# Editing a nanobody against the recombinase XerC

The starting design is a 113-residue nanobody that sits against helices and loops of XerC from Rhodobacterales, using all three of its complementarity-determining regions (CDRs). The target sequence may cover just one domain of the protein. Every structure and outcome here is a computer prediction, not a measurement.

Target sequence: MTSEVSISDLRETILRDPNAILNDREVMRALVSADDAAKGDNIVDLKTAVVQRLEERLDQLEGHHKTILSAAYDNIASTNHLHRAVLAALEPNSFAEFLDFLDGGLADVLNVTMAKLCMETAHVTERDIPALREEFGKGVVFLREGEVDHYITLGREVEPRLITLRQIKRGITKIHDEHADHIRSEALLKLDLGTGNRVGLLALSSRDTDQFSPAMGTDLLVFFGGVFERIIQRWLAHE

Starting design: QVQLQESGGGLVQPGGSLRLSCAASGTTISIRFMGWYRQAPGKERELVASINILDGIYYAESVEGRFTISRDNVKNTLYLQMNSLKPEDTAMYYCRDRNTKSWGQGTQVTVSS

Structure prediction before any mutation:
């Protein structure tokens, strides 16, 4: 039964805790509607329009806030994966152990679908391909000179970036092997291999379209690429 | 199992030239990190020249400009061309696969008048 609450009692309750009313969407709609009716035909209805605009802006701010929080959380998780990958990349004590790490271990630690070290060389022939596969495993791809920049730019006449993040409909067999049709995003880290201006590429690939979005910050990938190219330079160093 | 066999050493006068060869079996030389080392009597072995898996080349300061490292992937052979030889180049010369740490038996180079 509706109780007979005095307006004075209701007033004291509202003044003591106005949020109880302000947080009740149905009560607030009723109050706004009653206010509009009492003020007659304000056909422009500026009060209602202002409230609706404020509610729209609040919803937008809440959406932006959730987006910012989600991006910050993903960045922390990605930082942890990258730190573990640096430590893991430094553990090998021989070149063979390092190649084993590239053959699946790097992708696992980074939580990506694939990771490929691509290296440009002038002297790889089709006759060498079986020996290269046997010696270096599936984690390494040899490319012809200029192919790294060509892939980064997709053949366009632009400067290749040090870090490229993009969403794609599929990968390419040369890099992604039998998984090419499943690749939906990639991070491309251009590497300086040191020896005679040799160029490399660390290609990180994902079946998840959103793992490597162009909107993401690149500072951690710049750092990781810098560490990784120095690790490769160490294995290539003459002594 | 990788096996390396050096050849091409000998006796030569100062200013002369020699070409050392390192024939490889059990591997493909074009994908290997290879080096030439030498050891003079009473001295430690020293790196003379090397070529990495991406064909990056290093020369010791004492031989730069006089020695040239190269490889012939068809013949599966590593070379060291030695020009303008000096008496201090007298040593036993070895080729080495850096990744397996394998040594050849060596070939003697003697530079004397």
């Amino acid at each position: 039964m509706t109780s007979e609450v005095s307006i004075s009692d209701l007033r004291e309750t509202i003044l003591r805790d106005p949020n109880a009313i302000l947080n009740d969407r149905e009560v607030m709609r009723a109050l706004v509607s009653a206010d509009d009716a009492a003020k007659g035909d304000n056909i422009v209805d500026l009060k209602t329009a202002v409230v609706q605009r404020l509610e729209e802006r609040l919803d937008q701010l809440e959406g932006h806030h959730k987006t910012i929080l989600s991006a910050a959380y993903d960045n922390i998780a990605s930082t942890n994966h990258l730190h573990r990958a640096v430590l893991a990349a430094l553990e090998p004590n021989s070149f063979a152990e390092f190649l084993d790490f590239l053959d699946g271990g790097l992708a696992d630690v980074l939580n990506v679908t694939m990771a490929k070290l691509c290296m440009e060389t002038a002297h790889v022939t089709e006759r060498d391909i079986p020996a290269l596969r046997e010696e270096f495993g599936k984690g390494v791809v040899f490319l012809r000179e200029g192919e790294v920049d060509h892939y980064i730019t997709l053949g366009r006449e632009v400067e290749p970036r040090l870090i490229t993040l993009r969403q794609i409909k599929r990968g390419i067999t040369k890099i992604h092997d039998e998984h090419a049709d499943h690749i939906r995003s990639e991070a491309l880290l251009k590497l300086d291999l040191g020896t005679g201006n040799r160029v490399g590429l660390l290609a990180l690939s994902s079946r998840d379209t959103d793992q490597f979005s162009p909107a993401m910050g690149t500072d951690l990938l710049v750092f990781f690429g810098g560490v990784f190219e120095r690790i490769i330079q160490r294995w290539l160093a003459h002594e | 199992q990788v096996q390396l066999q050096e050849s091409g050493g000998g006796l030569v006068q100062p200013g002369g030239s020699l070409r050392l060869s390192c024939a490889a079996s059990g591997t493909t030389i074009s994908i290997r990190f290879m080096g030439w080392y030498r050891q003079a009597p009473g001295k430690e072995r020293e790196l003379v020249a090397s070529i990495n898996i991406l064909d990056g080349i290093y020369y010791a300061e004492s031989v730069e400009g006089r020695f040239t490292i190269s490889r012939d992937n068809v013949k599966n052979t590593l070379y060291l061309q030695m020009n303008s030889l000096k008496p201090e180049d007298t040593a036993m010369y070895y080729c080495r696969d850096r990744n397996t740490k394998s040594w050849g038996q060596g070939t003697q180079v003697t530079v004397s008048s």

Residues are numbered sequentially along each chain, not by an antibody scheme. In the binder's CDR1, Ile31 and Arg32 meet the target helix bearing Glu135, while Phe33 lies against target Leu236, Ala237 and His238. CDR2 sets Ile53 and Leu54 on a largely hydrophobic patch that includes target Met119, Phe136 and Leu236, and gathers Ser50, Asn52, Gly56 and Tyr58 around target His238. From CDR3, Arg98 hydrogen-bonds to the target backbone at Trp235 and Ala237.

Each trial edits the template, meaning the best design so far.

## Trial 1: I57N

As a variant of the template, I57N is predicted to be a far weaker binder. Ile57 in CDR2 only grazes target His238, yet with asparagine there, no reliable bound pose emerges. The contacts do not explain this; the hydrophobic side chain may support the binder's own loop. The template is unchanged.

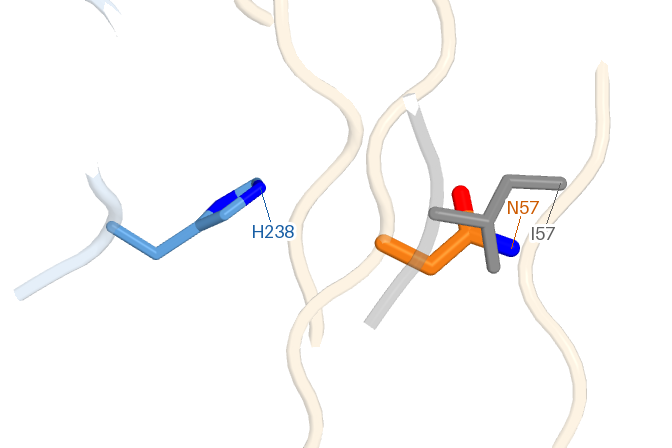
I57N beside target His238, with the old side chain in gray, the new one in orange and the target in blue. In every panel, a dashed line is a polar contact in that particular model; the text follows the consensus of the predictions, so the two can differ.

## Trial 2: I51V

With I51V on the binder, predicted affinity increases relative to the template. Valine is one carbon smaller than isoleucine, and both merely brush target His238. Farther along CDR2, Leu54 gains packing against target Phe142, so the smaller residue may let the loop settle differently. I51V is carried forward.

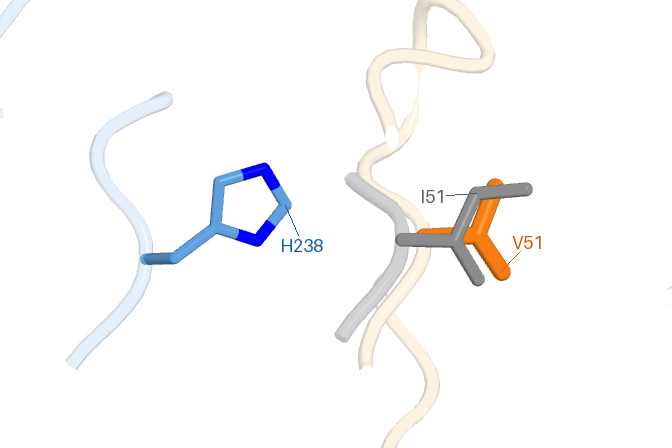
I51V with target His238.

## Trial 3: R98L

Under R98L, predicted affinity goes down sharply. Binder Arg98 donates a hydrogen bond to the backbone of target Ala237, which a leucine side chain cannot do. The variant cannot be placed with confidence, suggesting that this polar link helps anchor CDR3. The template keeps Arg98.

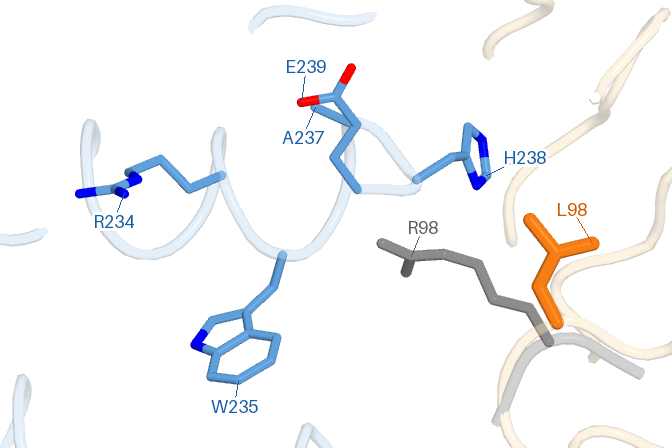
R98L with target Arg234, Trp235, Ala237, His238 and Glu239.

## Trial 4: V51A

The prediction for V51A is that binding is far down. Binder Val51 has little contact with target His238 to lose, but alanine leaves the pose uncertain. Since isoleucine is tolerated and valine preferred, the position probably needs some bulk to brace CDR2 from within. Val51 stays.

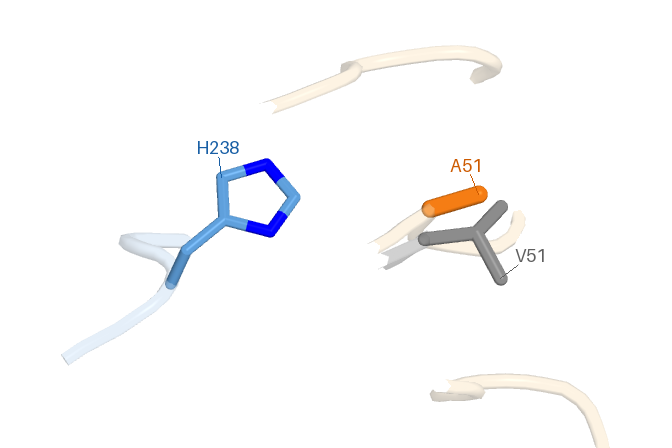
V51A with target His238.

## Trial 5: R32G

Applied to this binder, R32G is predicted to be detrimental to binding. Arg32 in CDR1 forms a salt bridge with target Glu135, whereas glycine makes no lasting contact. Losing the charge pair is the likely cost, perhaps along with a floppier loop. The edit is dropped.

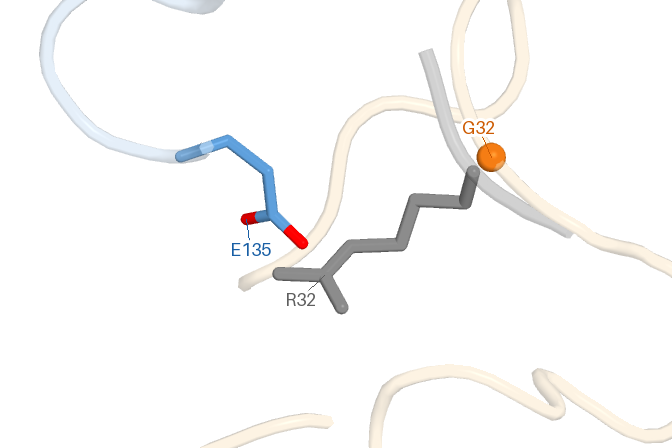
R32G with target Glu135.

## Trial 6: I53V

Modelled against the target, I53V shows a large loss in affinity. Binder Ile53 rests on target Phe136 and Leu236, and the valine variant finds no dependable pose. The same trimming that helps at position 51 here shortens a side chain in direct contact, which may then fail to reach across the hydrophobic patch. Ile53 is retained.

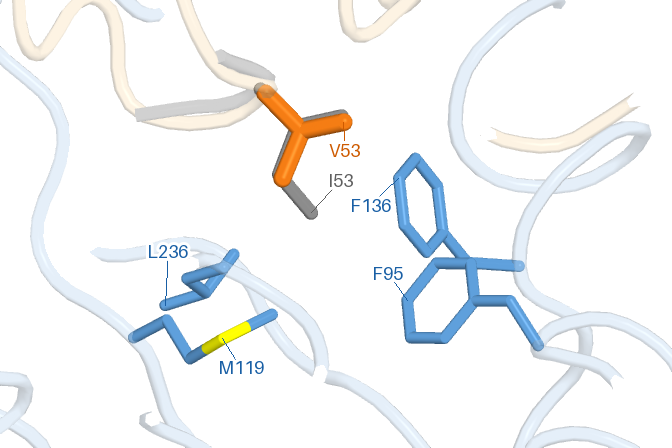
I53V with target Phe95, Met119, Phe136 and Leu236.

## Trial 7: L54T

L54T is expected to make a much weaker binder than the template. Binder Leu54 nestles among target Met119, Phe142, Leu193, Arg198 and Leu236, and its backbone hydrogen-bonds to Arg198. With threonine, no convincing complex forms. Threonine is both shorter and more polar, and this trial alone cannot separate the two effects. The template stands.

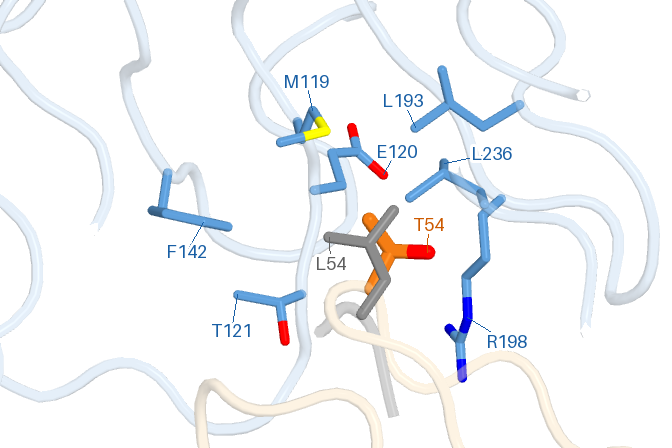
L54T with target residues including Met119, Phe142, Leu193, Arg198 and Leu236.

## Trial 8: I31F

With I31F, computed affinity decreases relative to the template. Binder Ile31 lies along target Ala131, Leu132 and Glu135. Phenylalanine keeps Leu132 but otherwise reaches to target Thr121, Phe136 and Phe142.

Meanwhile, binder Asn52 loses its packing with target His238, Ile53 parts from target Phe136, and Asp55 loses its hydrogen bond to target His123. The ring appears to win its contacts by crowding CDR2. Ile31 stays.

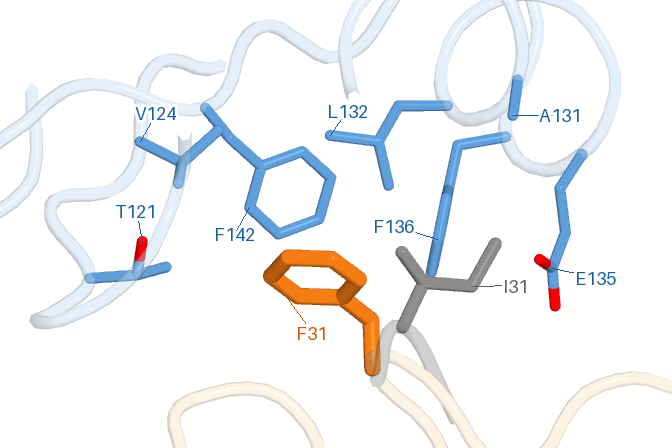
I31F with target residues including Thr121, Ala131, Leu132, Glu135, Phe136 and Phe142.

## Trial 9: F33I

Under F33I, modelled affinity falls steeply. Binder Phe33 spans target Leu236, Ala237 and His238, while isoleucine reaches only Leu236. Binder Ile31 also loses target Ala131, and binder Leu54 loses target Phe142. The broad, flat ring thus seems to help seat both CDR1 and CDR2. The template keeps Phe33.

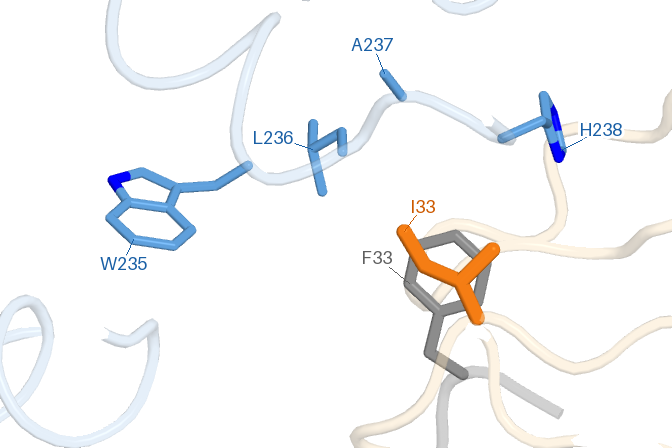
F33I with target Trp235, Leu236, Ala237 and His238.

## Trial 10: L54V

For L54V, the prediction is that binding is up. Valine keeps leucine's contacts with target Met119 and Leu236, gives up Phe142, Leu193 and Arg198, and adds Asn197. Its neighbours gain hydrogen bonds: binder Asn52 to target Asn197, and binder Asp55 to the target backbone at Ala122 and His123.

A compact hydrophobe may let these polar neighbours approach the target. Valine is also nearly the shape of threonine, which points to the hydroxyl as the trouble with L54T. The template becomes I51V+L54V.

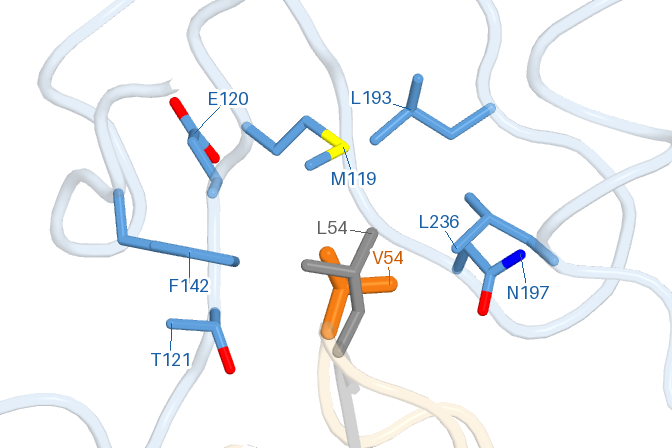
L54V with target residues including Met119, Phe142, Leu193, Asn197 and Leu236.

## Trial 11: V54S

V54S is predicted to be highly detrimental to binding. Binder Val54 contacts target Met119, Asn197 and Leu236, but the serine variant has no well-defined placement. As with threonine, a hydroxyl probably suits this largely nonpolar site poorly, since burying it sacrifices hydrogen bonds to water. Val54 is retained.

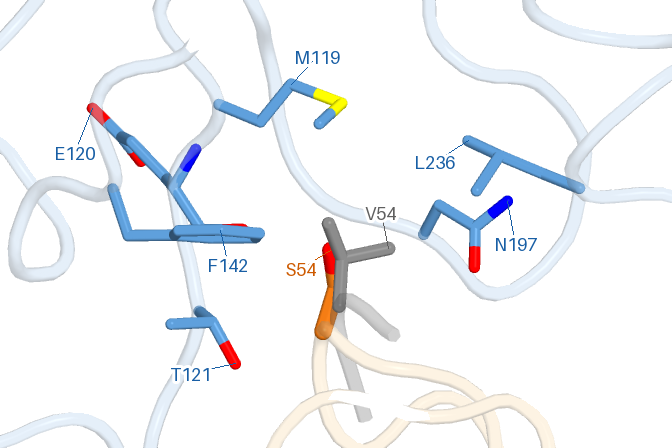
V54S laid onto the template's pose, with target residues including Met119, Asn197 and Leu236.

## Trial 12: I57V

Modelled against the target, I57V gives essentially no change in affinity. Like isoleucine, valine skims target His238, and it also brushes Gly196. The backbone of binder Val54 gains a hydrogen bond to target Arg198, without evident benefit. Set beside I57N, this suggests that a branched hydrophobic side chain matters more here than its exact length. The template keeps Ile57.

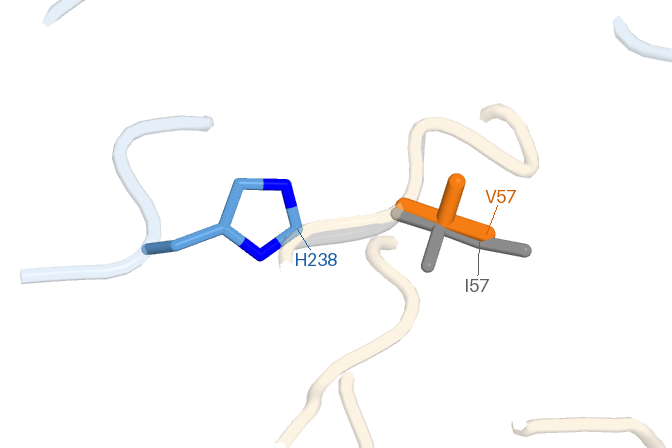
I57V with target His238.

## Trial 13: R98N

As a variant of the template, R98N is predicted to bind far more weakly. Binder Arg98 now hydrogen-bonds to the backbone of target Trp235 and Ala237 and forms a salt bridge with Glu239. Asparagine, like leucine before it, yields no trustworthy pose. Polarity alone seems insufficient without arginine's reach and positive charge. The edit is dropped.

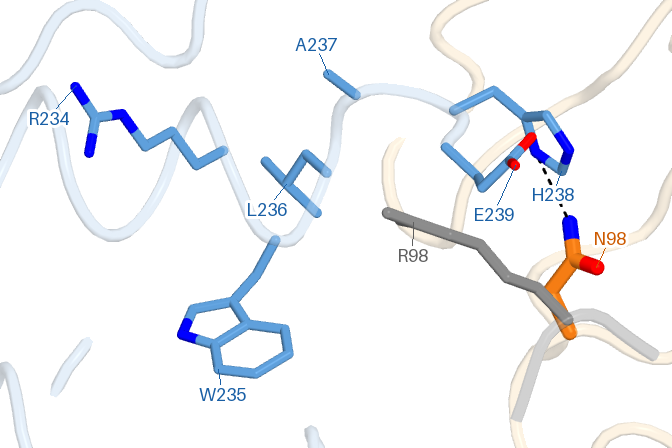
R98N with target Arg234 through Glu239.

## Trial 14: G56D

With G56D on the binder, predicted affinity increases over the template. Gly56 in CDR2 offers only a backbone hydrogen bond to target His238. Aspartate preserves it, fits against target Thr195 and Gly196, and hydrogen-bonds to Thr195 and the Gly196 backbone.

Elsewhere, binder Thr28 meets target Ala131, and binder Asn52 switches its hydrogen bond from target Asn197 to Thr195. Binder Val54 trades target Asn197 and Leu236 for Thr121. The gain plausibly comes from giving the target loop a hydrogen-bond acceptor where the binder had no side chain. G56D is carried forward.

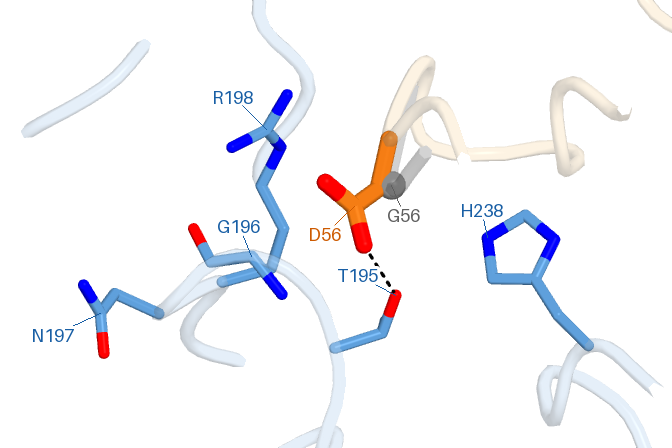
G56D with target Thr195, Gly196, Asn197, Arg198 and His238.

## The resulting design: I51V+L54V+G56D

The best design carries three edits, all in CDR2. It is predicted to bind far better than the starting design, and its interface is modelled with confidence.

Final design: QVQLQESGGGLVQPGGSLRLSCAASGTTISIRFMGWYRQAPGKERELVASVNIVDDIYYAESVEGRFTISRDNVKNTLYLQMNSLKPEDTAMYYCRDRNTKSWGQGTQVTVSS

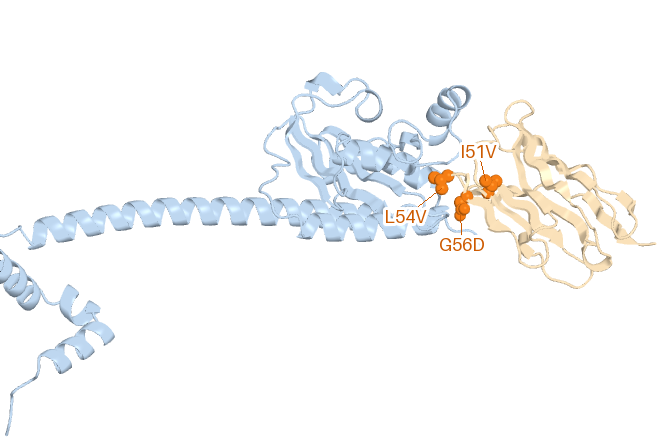
The whole final complex, with the target in pale blue, the binder in pale orange and the side chains that differ from the start as orange spheres.

## What this target wants from a binder

The predictions favor a closely sized hydrophobic tip on CDR2: isoleucine at 53 against target Phe136 and Leu236, and valine at 54 against target Met119. Around it they favor hydrogen-bonding groups, notably aspartate at 56 facing target Thr195 and Gly196. Positions 51 and 57 hardly meet the target but do best with branched hydrophobes: valine at 51, and isoleucine or valine at 57.

In the other loops, they favor isoleucine at 31 along the target helix, phenylalanine at 33 across target Leu236 to His238, and arginines at 32 and 98, paired with target Glu135 and Glu239 respectively.

They argue against small polar residues at 54 or 57, alanine at 51, a shorter side chain at 53, a bulky ring at 31, and the loss of Phe33 or either arginine.